An acidic surface with exposed hydrocarbon asks a binder to cover nonpolar side chains without stranding the charges beside them. This site, on a HicB-like antitoxin domain-containing protein, posed that problem across strands, helices and loops. The binder was a nanobody, and both chains are numbered sequentially. All structures and binding effects were computed rather than measured.

Target sequence: MIRTYQYYAIFNFAEDGINVTFPDLPGCITCGDSVDEALLMAKEALELFLDGEPVEDIPPPQWLMPELLNLKDKAYLIEASITYY

Starting nanobody: QVQLQESGGGLVQPGGSLRLSCAASGSSSLFISMGWYRQPPGKQREWVATILSNGREEYADSVKGRFAISRDNAKNTVYLQMNDLKPEDTAVYYCNALSRGGLSWGQGTQVTVSS

Predicted structure:
Amino acid sequence: MIRTYQYYAIFNFAEDGINVTFPDLPGCITCGDSVDEALLMAKEALELFLDGEPVEDIPPPQWLMPELLNLKDKAYLIEASITYY
Amino acid sequence: QVQLQESGGGLVQPGGSLRLSCAASGSSSLFISMGWYRQPPGKQREWVATILSNGREEYADSVKGRFAISRDNAKNTVYLQMNDLKPEDTAVYYCNALSRGGLSWGQGTQVTVSS
């Protein structure tokens, strides 16, 4: 069975790259050197993070776009697919 | 499967300091990130700090300026230096590690800040 999860990630554009955080999943953090790389890294980190948690411990996503605290931040909706056997 | 072992917890007075350690062992030698969470009495587990393989550190607002995360890649060990401890820092502290083999958690170490 495949379950699909969708969470917003916040991309913070810093001098040394792009930092990726998930407001609904504190501690699920990664980075990339470009938007394309950061998107790939975000998907990988999200899938690994969720696959390691019991389903009952996974916080439900908030479907509302997160408020951006910084003018240079962008929000991206990241999809993870987890296979349960 | 990565195995994580926390140490360094204990009883400390307000304003004191503790240093937690989390040693990783097992089949995976490379981590995307390692981090610390805590579960205060009667509350849900909350994130504290994370360090990425590239050395970037991120902190929860409640601990910024007081806690410092660091890593020894050769030992696959992450540390949490906790300074200016307050009663609200009392919790079981857990480390975790994210690798290509998945997310792993330690068993926890108790930190109690009390006069």

In this first lead, the nanobody's Trp47, Thr50, Leu52 and Glu58 gathered around target Ile29. Its CDR3 loop lay against target Glu44, Ala45, Leu48 and Phe49, while framework Arg45 paired with target Glu53.

## Round 1: L52F/N54R/R56V

L52F/N54R/R56V was predicted to reduce affinity sharply relative to the starting design. Within CDR2, Leu52 had covered target Ile29, Thr30 and Cys31, Asn54 had grazed Cys31, and Arg56 had hydrogen-bonded to Asn19. The variant could not be placed reliably, leaving the cause unresolved.

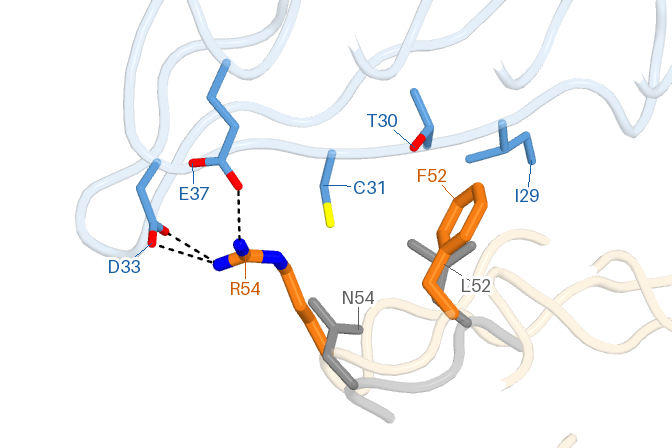
L52F and N54R near target Ile29, Cys31 and Asp33, with old side chains gray, new ones orange and target residues blue. The close-ups each come from a single predicted structure, whose polar contacts are dashed; the text goes by what most predictions agree on, which may be fewer bonds.

## Round 2: I32Y

Predicted affinity following I32Y turned out lower. Ile32, in CDR1, had only brushed target Thr30 and Leu48. A larger, more polar tyrosine may have fitted poorly there, but no dependable pose emerged to show it.

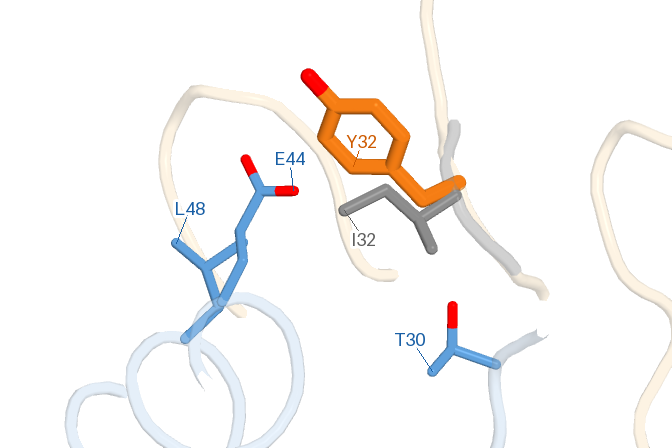
I32Y, overlaid on the earlier pose, near target Thr30, Glu44 and Leu48.

## Round 3: L52F/R56E/L98I

Carrying L52F/R56E/L98I, the binder formed a much weaker modelled interaction than the current lead. The substitutions enlarged Leu52, reversed the charge facing target Asn19, and moved the branch point of CDR3 Leu98, which had rested on target Ala45 and Leu48. The pose was uncertain, and Phe52 became a recurring suspect.

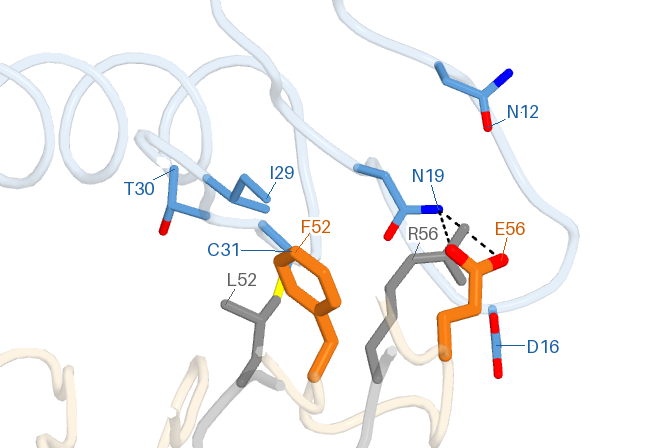
L52F and R56E near target Asp16, Asn19, Ile29 and Cys31.

## Round 4: L52N/R100Y/G102M

L52N/R100Y/G102M was predicted to roughly preserve affinity. Asn52 exchanged leucine's packing for a hydrogen bond to target Asn19. In CDR3, Tyr100 lay against target Met41, replacing arginine's salt bridge with Glu44, while Met102, like glycine, only skimmed Leu48. Gains and losses may have cancelled, and the starting design remained the lead.

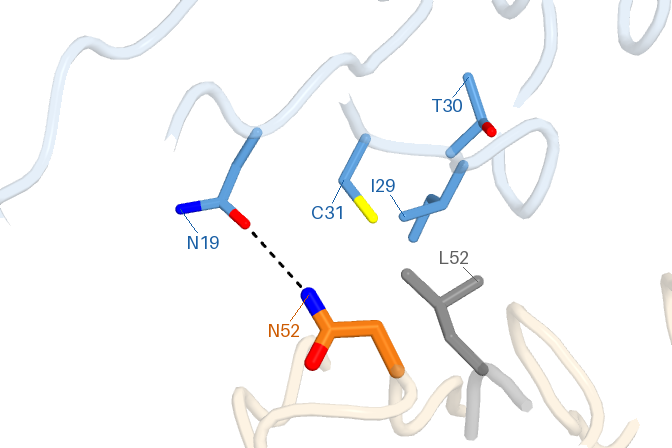
L52N among target Asn19, Ile29, Thr30 and Cys31.

## Round 5: L52F/E58S/G102M

Computed affinity following L52F/E58S/G102M turned out far lower, and the binder's placement was unreliable. Met102 had just appeared in a tolerated variant, so suspicion fell on Phe52 and on the shortening of Glu58, both at positions that had contacted target Ile29.

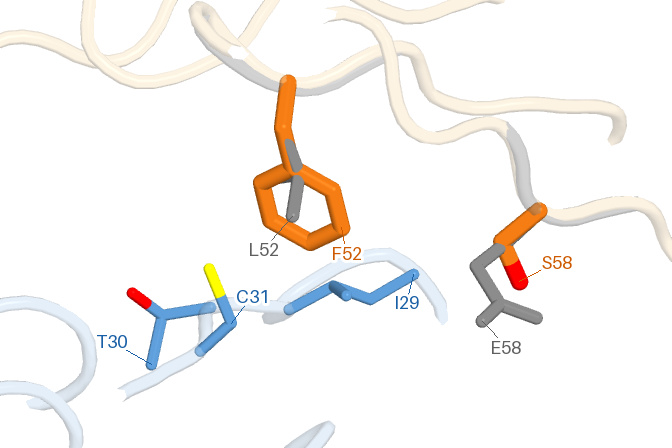
L52F and E58S, overlaid on the earlier pose, beside target Ile29, Thr30 and Cys31.

## Round 6: S53R/N54H/L98E

With S53R/N54H/L98E, the predicted interaction was much stronger, and this variant became the current lead. Ser53 had made no lasting contact, but Arg53 leaned on target Cys31 and formed salt bridges with Asp33 and Glu37. His54 went beyond asparagine's glancing contact, meeting target Asp16 and Cys31 and hydrogen-bonding to Asp33 and the Asp16 backbone. Glu98 hydrogen-bonded to target Thr30, although close to the like charge of Glu44.

The pose also shifted, bringing the binder's Ile32 onto target Met41 and separating its Arg45 from target Glu53. Matching an acidic patch with hydrogen-bond donors plausibly helped, but no substitution could be credited alone.

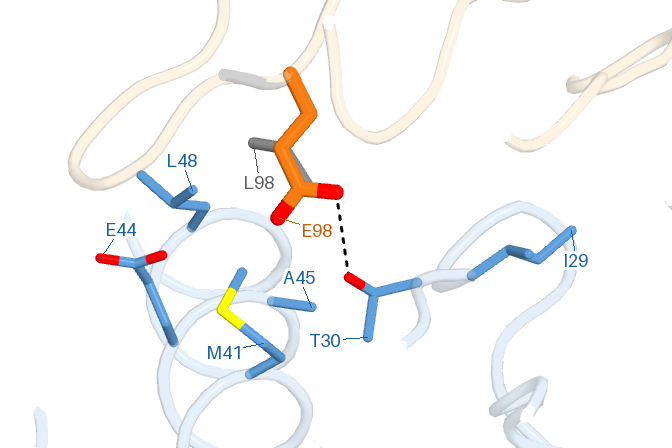
L98E near target Thr30, Glu44 and Leu48, with the old binder overlaid on the new pose.

## Round 7: T50I

T50I, compared with the current lead, was predicted to reduce affinity greatly. Both side chains at this CDR2 position touched target Ile29. Elsewhere, the binder's Glu58 left target Thr21, and its Arg100 switched from target Glu44 to Glu37. Extra bulk or the missing hydroxyl may have disturbed the fit.

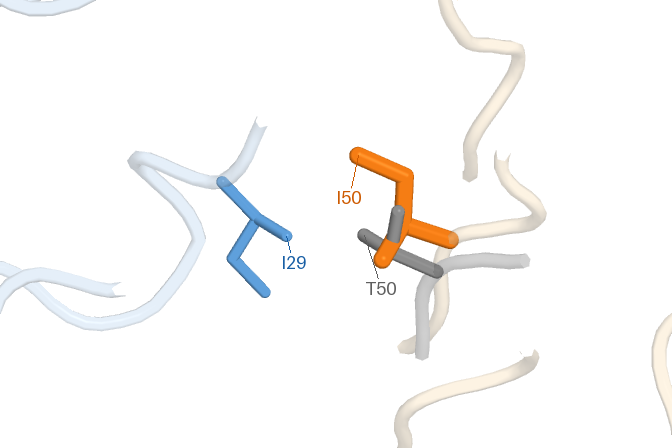
T50I beside target Ile29.

## Round 8: S33V/L52Y/R100K

Modelled affinity following S33V/L52Y/R100K turned out far lower. The binder's Ser33 had brushed target Ile29, Leu52 had spanned Asn19 and Ile29 through Cys31, and Arg100 had engaged Met41 and Glu44. No trustworthy pose was found. Lysine kept the positive charge, so crowding near Ile29 seemed the likelier, though unproven, explanation.

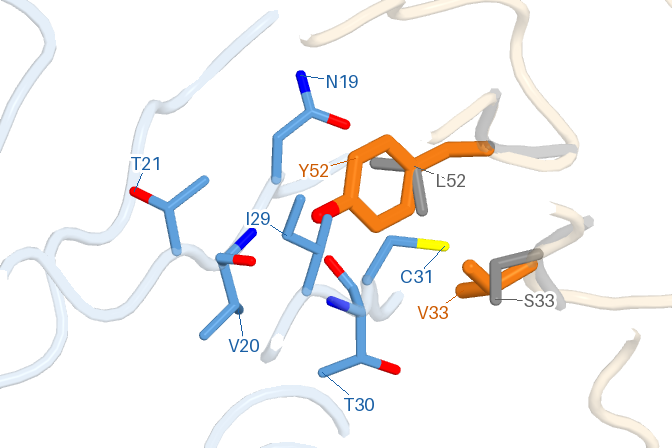
L52Y and S33V, overlaid on the earlier pose, near target Asn19, Ile29 and Cys31.

## Round 9: R56T/E98L/G102S

Carrying R56T/E98L/G102S, the binder formed a stronger predicted interaction and took over as lead. Thr56 hydrogen-bonded to target Asn19, where arginine had rested while bonding to Asn12. The restored Leu98 gave up the hydrogen bond to target Thr30 and made only light contacts, but removed a negative charge beside Glu44. Ser102, like glycine, skimmed target Leu48, and the binder's Arg45 regained target Glu53.

Relief of repulsion was a plausible contributor. If so, Glu98 had been a passenger in round 6, showing how an improved combination can hide an unhelpful member.

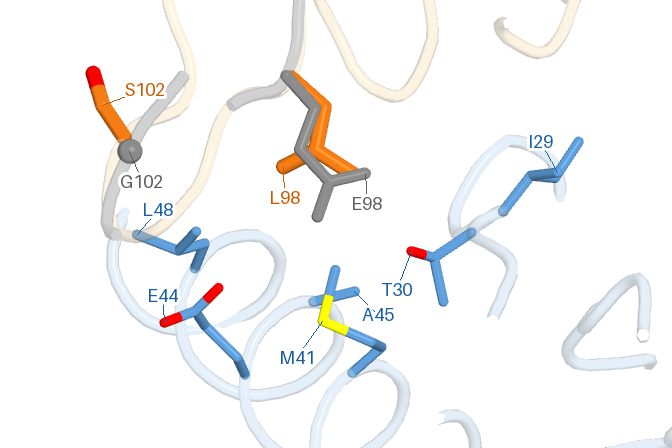
E98L and G102S near target Thr30, Glu44, Ala45 and Leu48.

## Round 10: S33L/T56S/S102F

S33L/T56S/S102F was predicted to lower affinity. Leu33 made fuller contact with target Ile29 than serine had, but the neighbouring Ile32 lost target Thr30. Ser56 kept the hydrogen bond to target Asn19 without threonine's packing, and Phe102 still only grazed Leu48. The added hydrocarbon apparently bought too little to offset the losses.

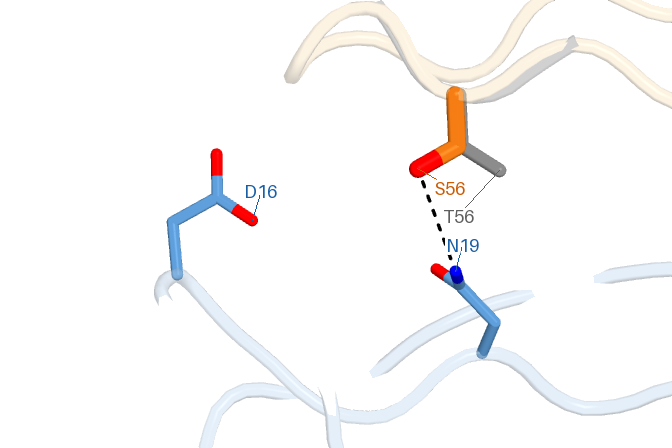
T56S near target Asp16 and Asn19.

## Round 11: E58Y

Predicted affinity following E58Y turned out higher, and the substitution was carried forward. Glutamate had touched target Ile29, whereas tyrosine covered both Ile29 and Thr21. The gain came despite the binder's Thr56 losing its hold on target Asn19. A broad, uncharged ring probably suited these strand residues better than a carboxylate did.

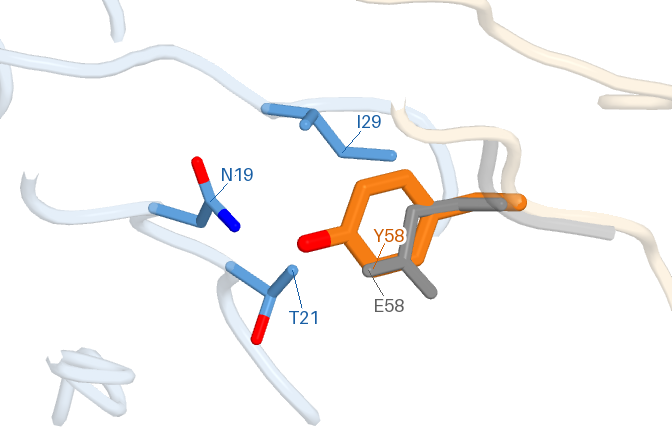
E58Y near target Asn19, Thr21 and Ile29.

## Round 12: G101E

With G101E, the modelled interaction roughly matched that of the current lead, which was retained. Gly101, in CDR3, had hydrogen-bonded through its backbone to target Glu44, while glutamate merely brushed Leu48. That bond therefore appeared dispensable.

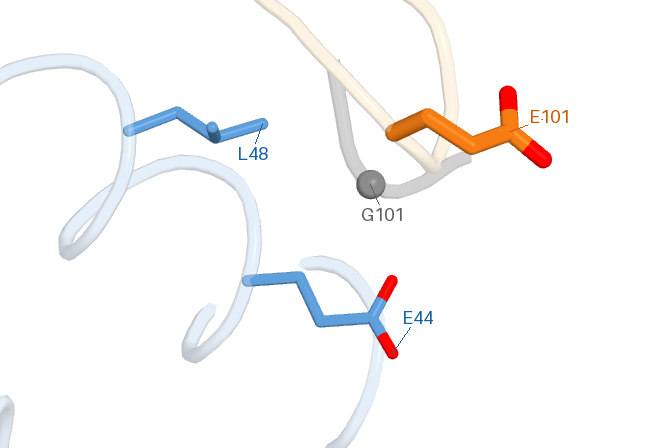
G101E near target Glu44 and Leu48.

## Round 13: T50F

T50F was predicted to reduce affinity severely. Phenylalanine still met target Ile29, but the binder's Trp47 lost its contact there. New contacts from Arg53 to target Glu37 and from Thr56 to target Asn19 did not compensate. Together with T50I, this suggested that position 50 had little room for a larger hydrophobic group.

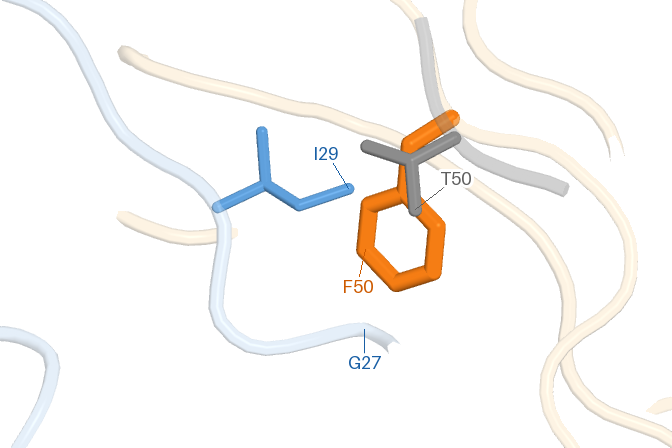
T50F near target Gly27 and Ile29.

## Round 14: S33N/L52F/N96V

Computed affinity following S33N/L52F/N96V turned out far lower. Asn33 turned serine's light contact into a hydrogen bond with the target Ile29 backbone, and Phe52 reached the same residues as leucine. However, Val96 in CDR3 lost asparagine's faint contact with target Phe49, and the binder's Arg53 left target Cys31. These modest changes did not readily explain so large a drop.

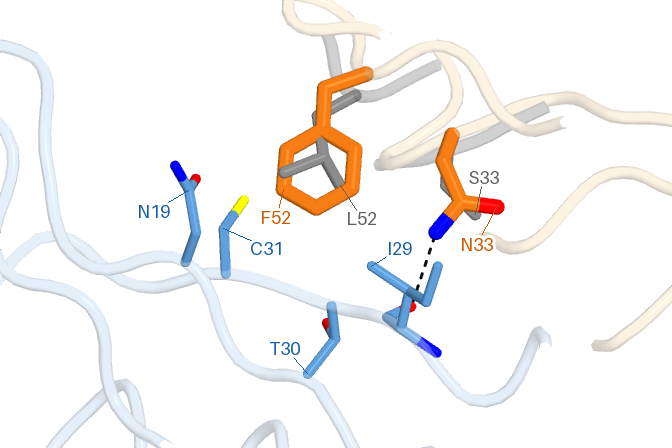
L52F and S33N near target Asn19, Ile29, Thr30 and Cys31.

## Round 15: S33A/S99T/G101S

Carrying S33A/S99T/G101S, the binder was expected to bind about as well as the current lead, which stayed in place. Ala33 brushed target Ile29 as serine had. Thr99 and Ser101 skimmed target Leu48, losing their predecessors' contacts with Glu44. Small side chains seemed interchangeable at these lightly engaged positions.

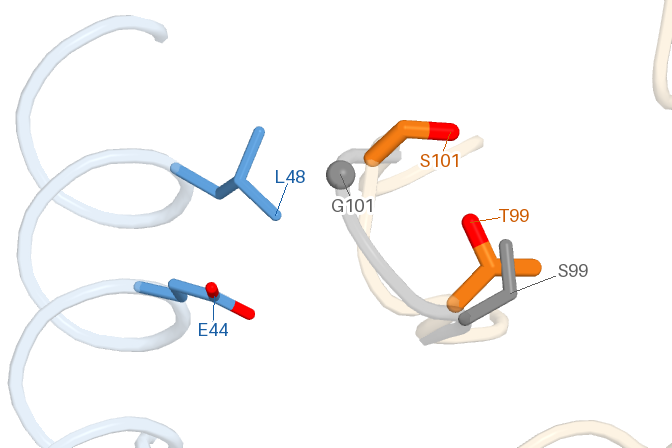
G101S and S99T near target Glu44 and Leu48.

## Round 16: L52W/T56H/G101L

L52W/T56H/G101L was predicted to weaken binding greatly, and its pose was unresolved. Thr56 had only grazed target Asn19, and Gly101 had already tolerated replacement. Tryptophan in place of the well-engaged Leu52 was thus the leading suspect, as every variant with a ring there had fared poorly.

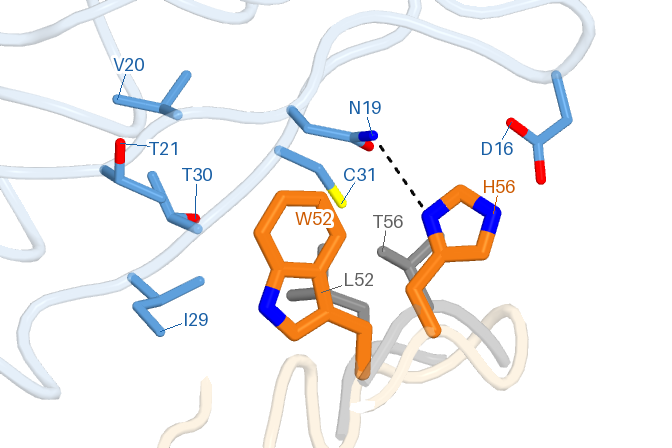
L52W and T56H near target Asn19, Thr21, Ile29 and Cys31.

## Round 17: R53Q/T56L/G101H

Predicted affinity following R53Q/T56L/G101H turned out essentially unchanged, so the lead was kept. Gln53 lost arginine's contact with target Cys31, while Leu56 settled more firmly against Asn19. His101 retained the backbone bond to target Glu44 and added packing and another hydrogen bond there. Extra contacts did not guarantee a net gain.

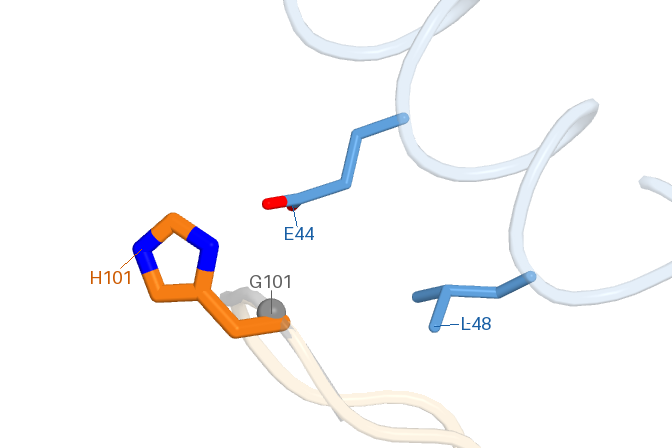
G101H near target Glu44 and Leu48.

## Round 18: R53E/S102I/L103V

With R53E/S102I/L103V, the computed interaction was comparable to that of the current lead, and the variant was set aside. Glu53 made no stable contact, and Ile102, like serine, only skimmed target Leu48. The shorter Val103 kept target Leu48 but lost Phe49. Tolerance of the charge reversal suggested that Arg53, whose salt bridges had not persisted, was not essential by this stage.

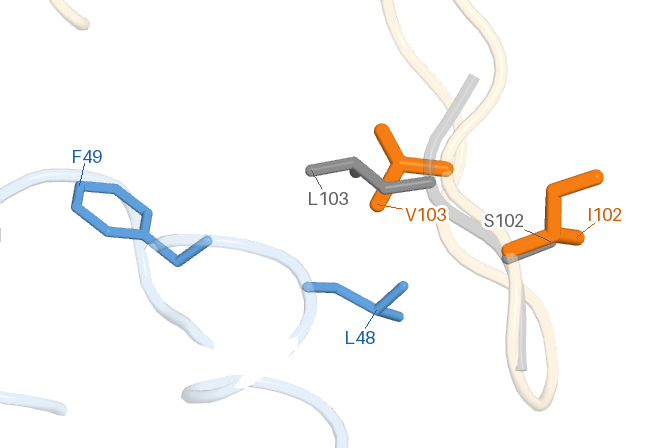
L103V and S102I near target Leu48 and Phe49.

## The resulting design

The best design overall came from round 11. It carried S53R/N54H/R56T/E58Y/G102S, had a confidently modelled interface, and was predicted to bind far better than the start.

Final nanobody: QVQLQESGGGLVQPGGSLRLSCAASGSSSLFISMGWYRQPPGKQREWVATILRHGTEYYADSVKGRFAISRDNAKNTVYLQMNDLKPEDTAVYYCNALSRGSLSWGQGTQVTVSS

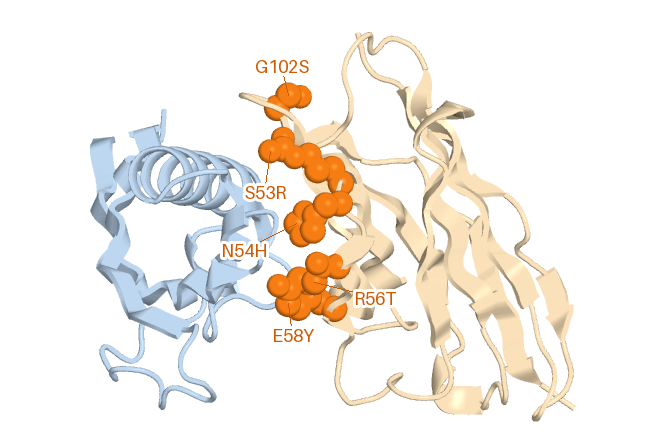
The final complex, with the target pale blue, the binder pale orange and side chains differing from the start as orange spheres.

## What the predictions favored

The predictions favored a close fit around target Ile29, supplied by the binder's Trp47, a small Thr50, an aliphatic Leu52 and an aromatic Tyr58 that also reached target Thr21. Beside them, His54 offered a polar ring to target Asp16, Asn19 and Cys31, although its contribution was never isolated.

On the helical side, the binder's Ile32 covered target Thr30 and Met41, and its Leu103 covered Leu48 and Phe49. Its Arg100 and Arg45 answered target Glu44 and Glu53, and framework Tyr37 and Gln44 hydrogen-bonded to the target's Gly27 backbone and Asp57. Binder positions 53, 56, 101 and 102 accepted varied chemistry.

The clearest things to avoid were larger hydrophobic residues at binder position 50 and tyrosine at 32. Aromatics at 52 consistently accompanied large predicted losses, though always alongside other substitutions. More tentatively, the predictions favored keeping position 98 uncharged beside target Glu44.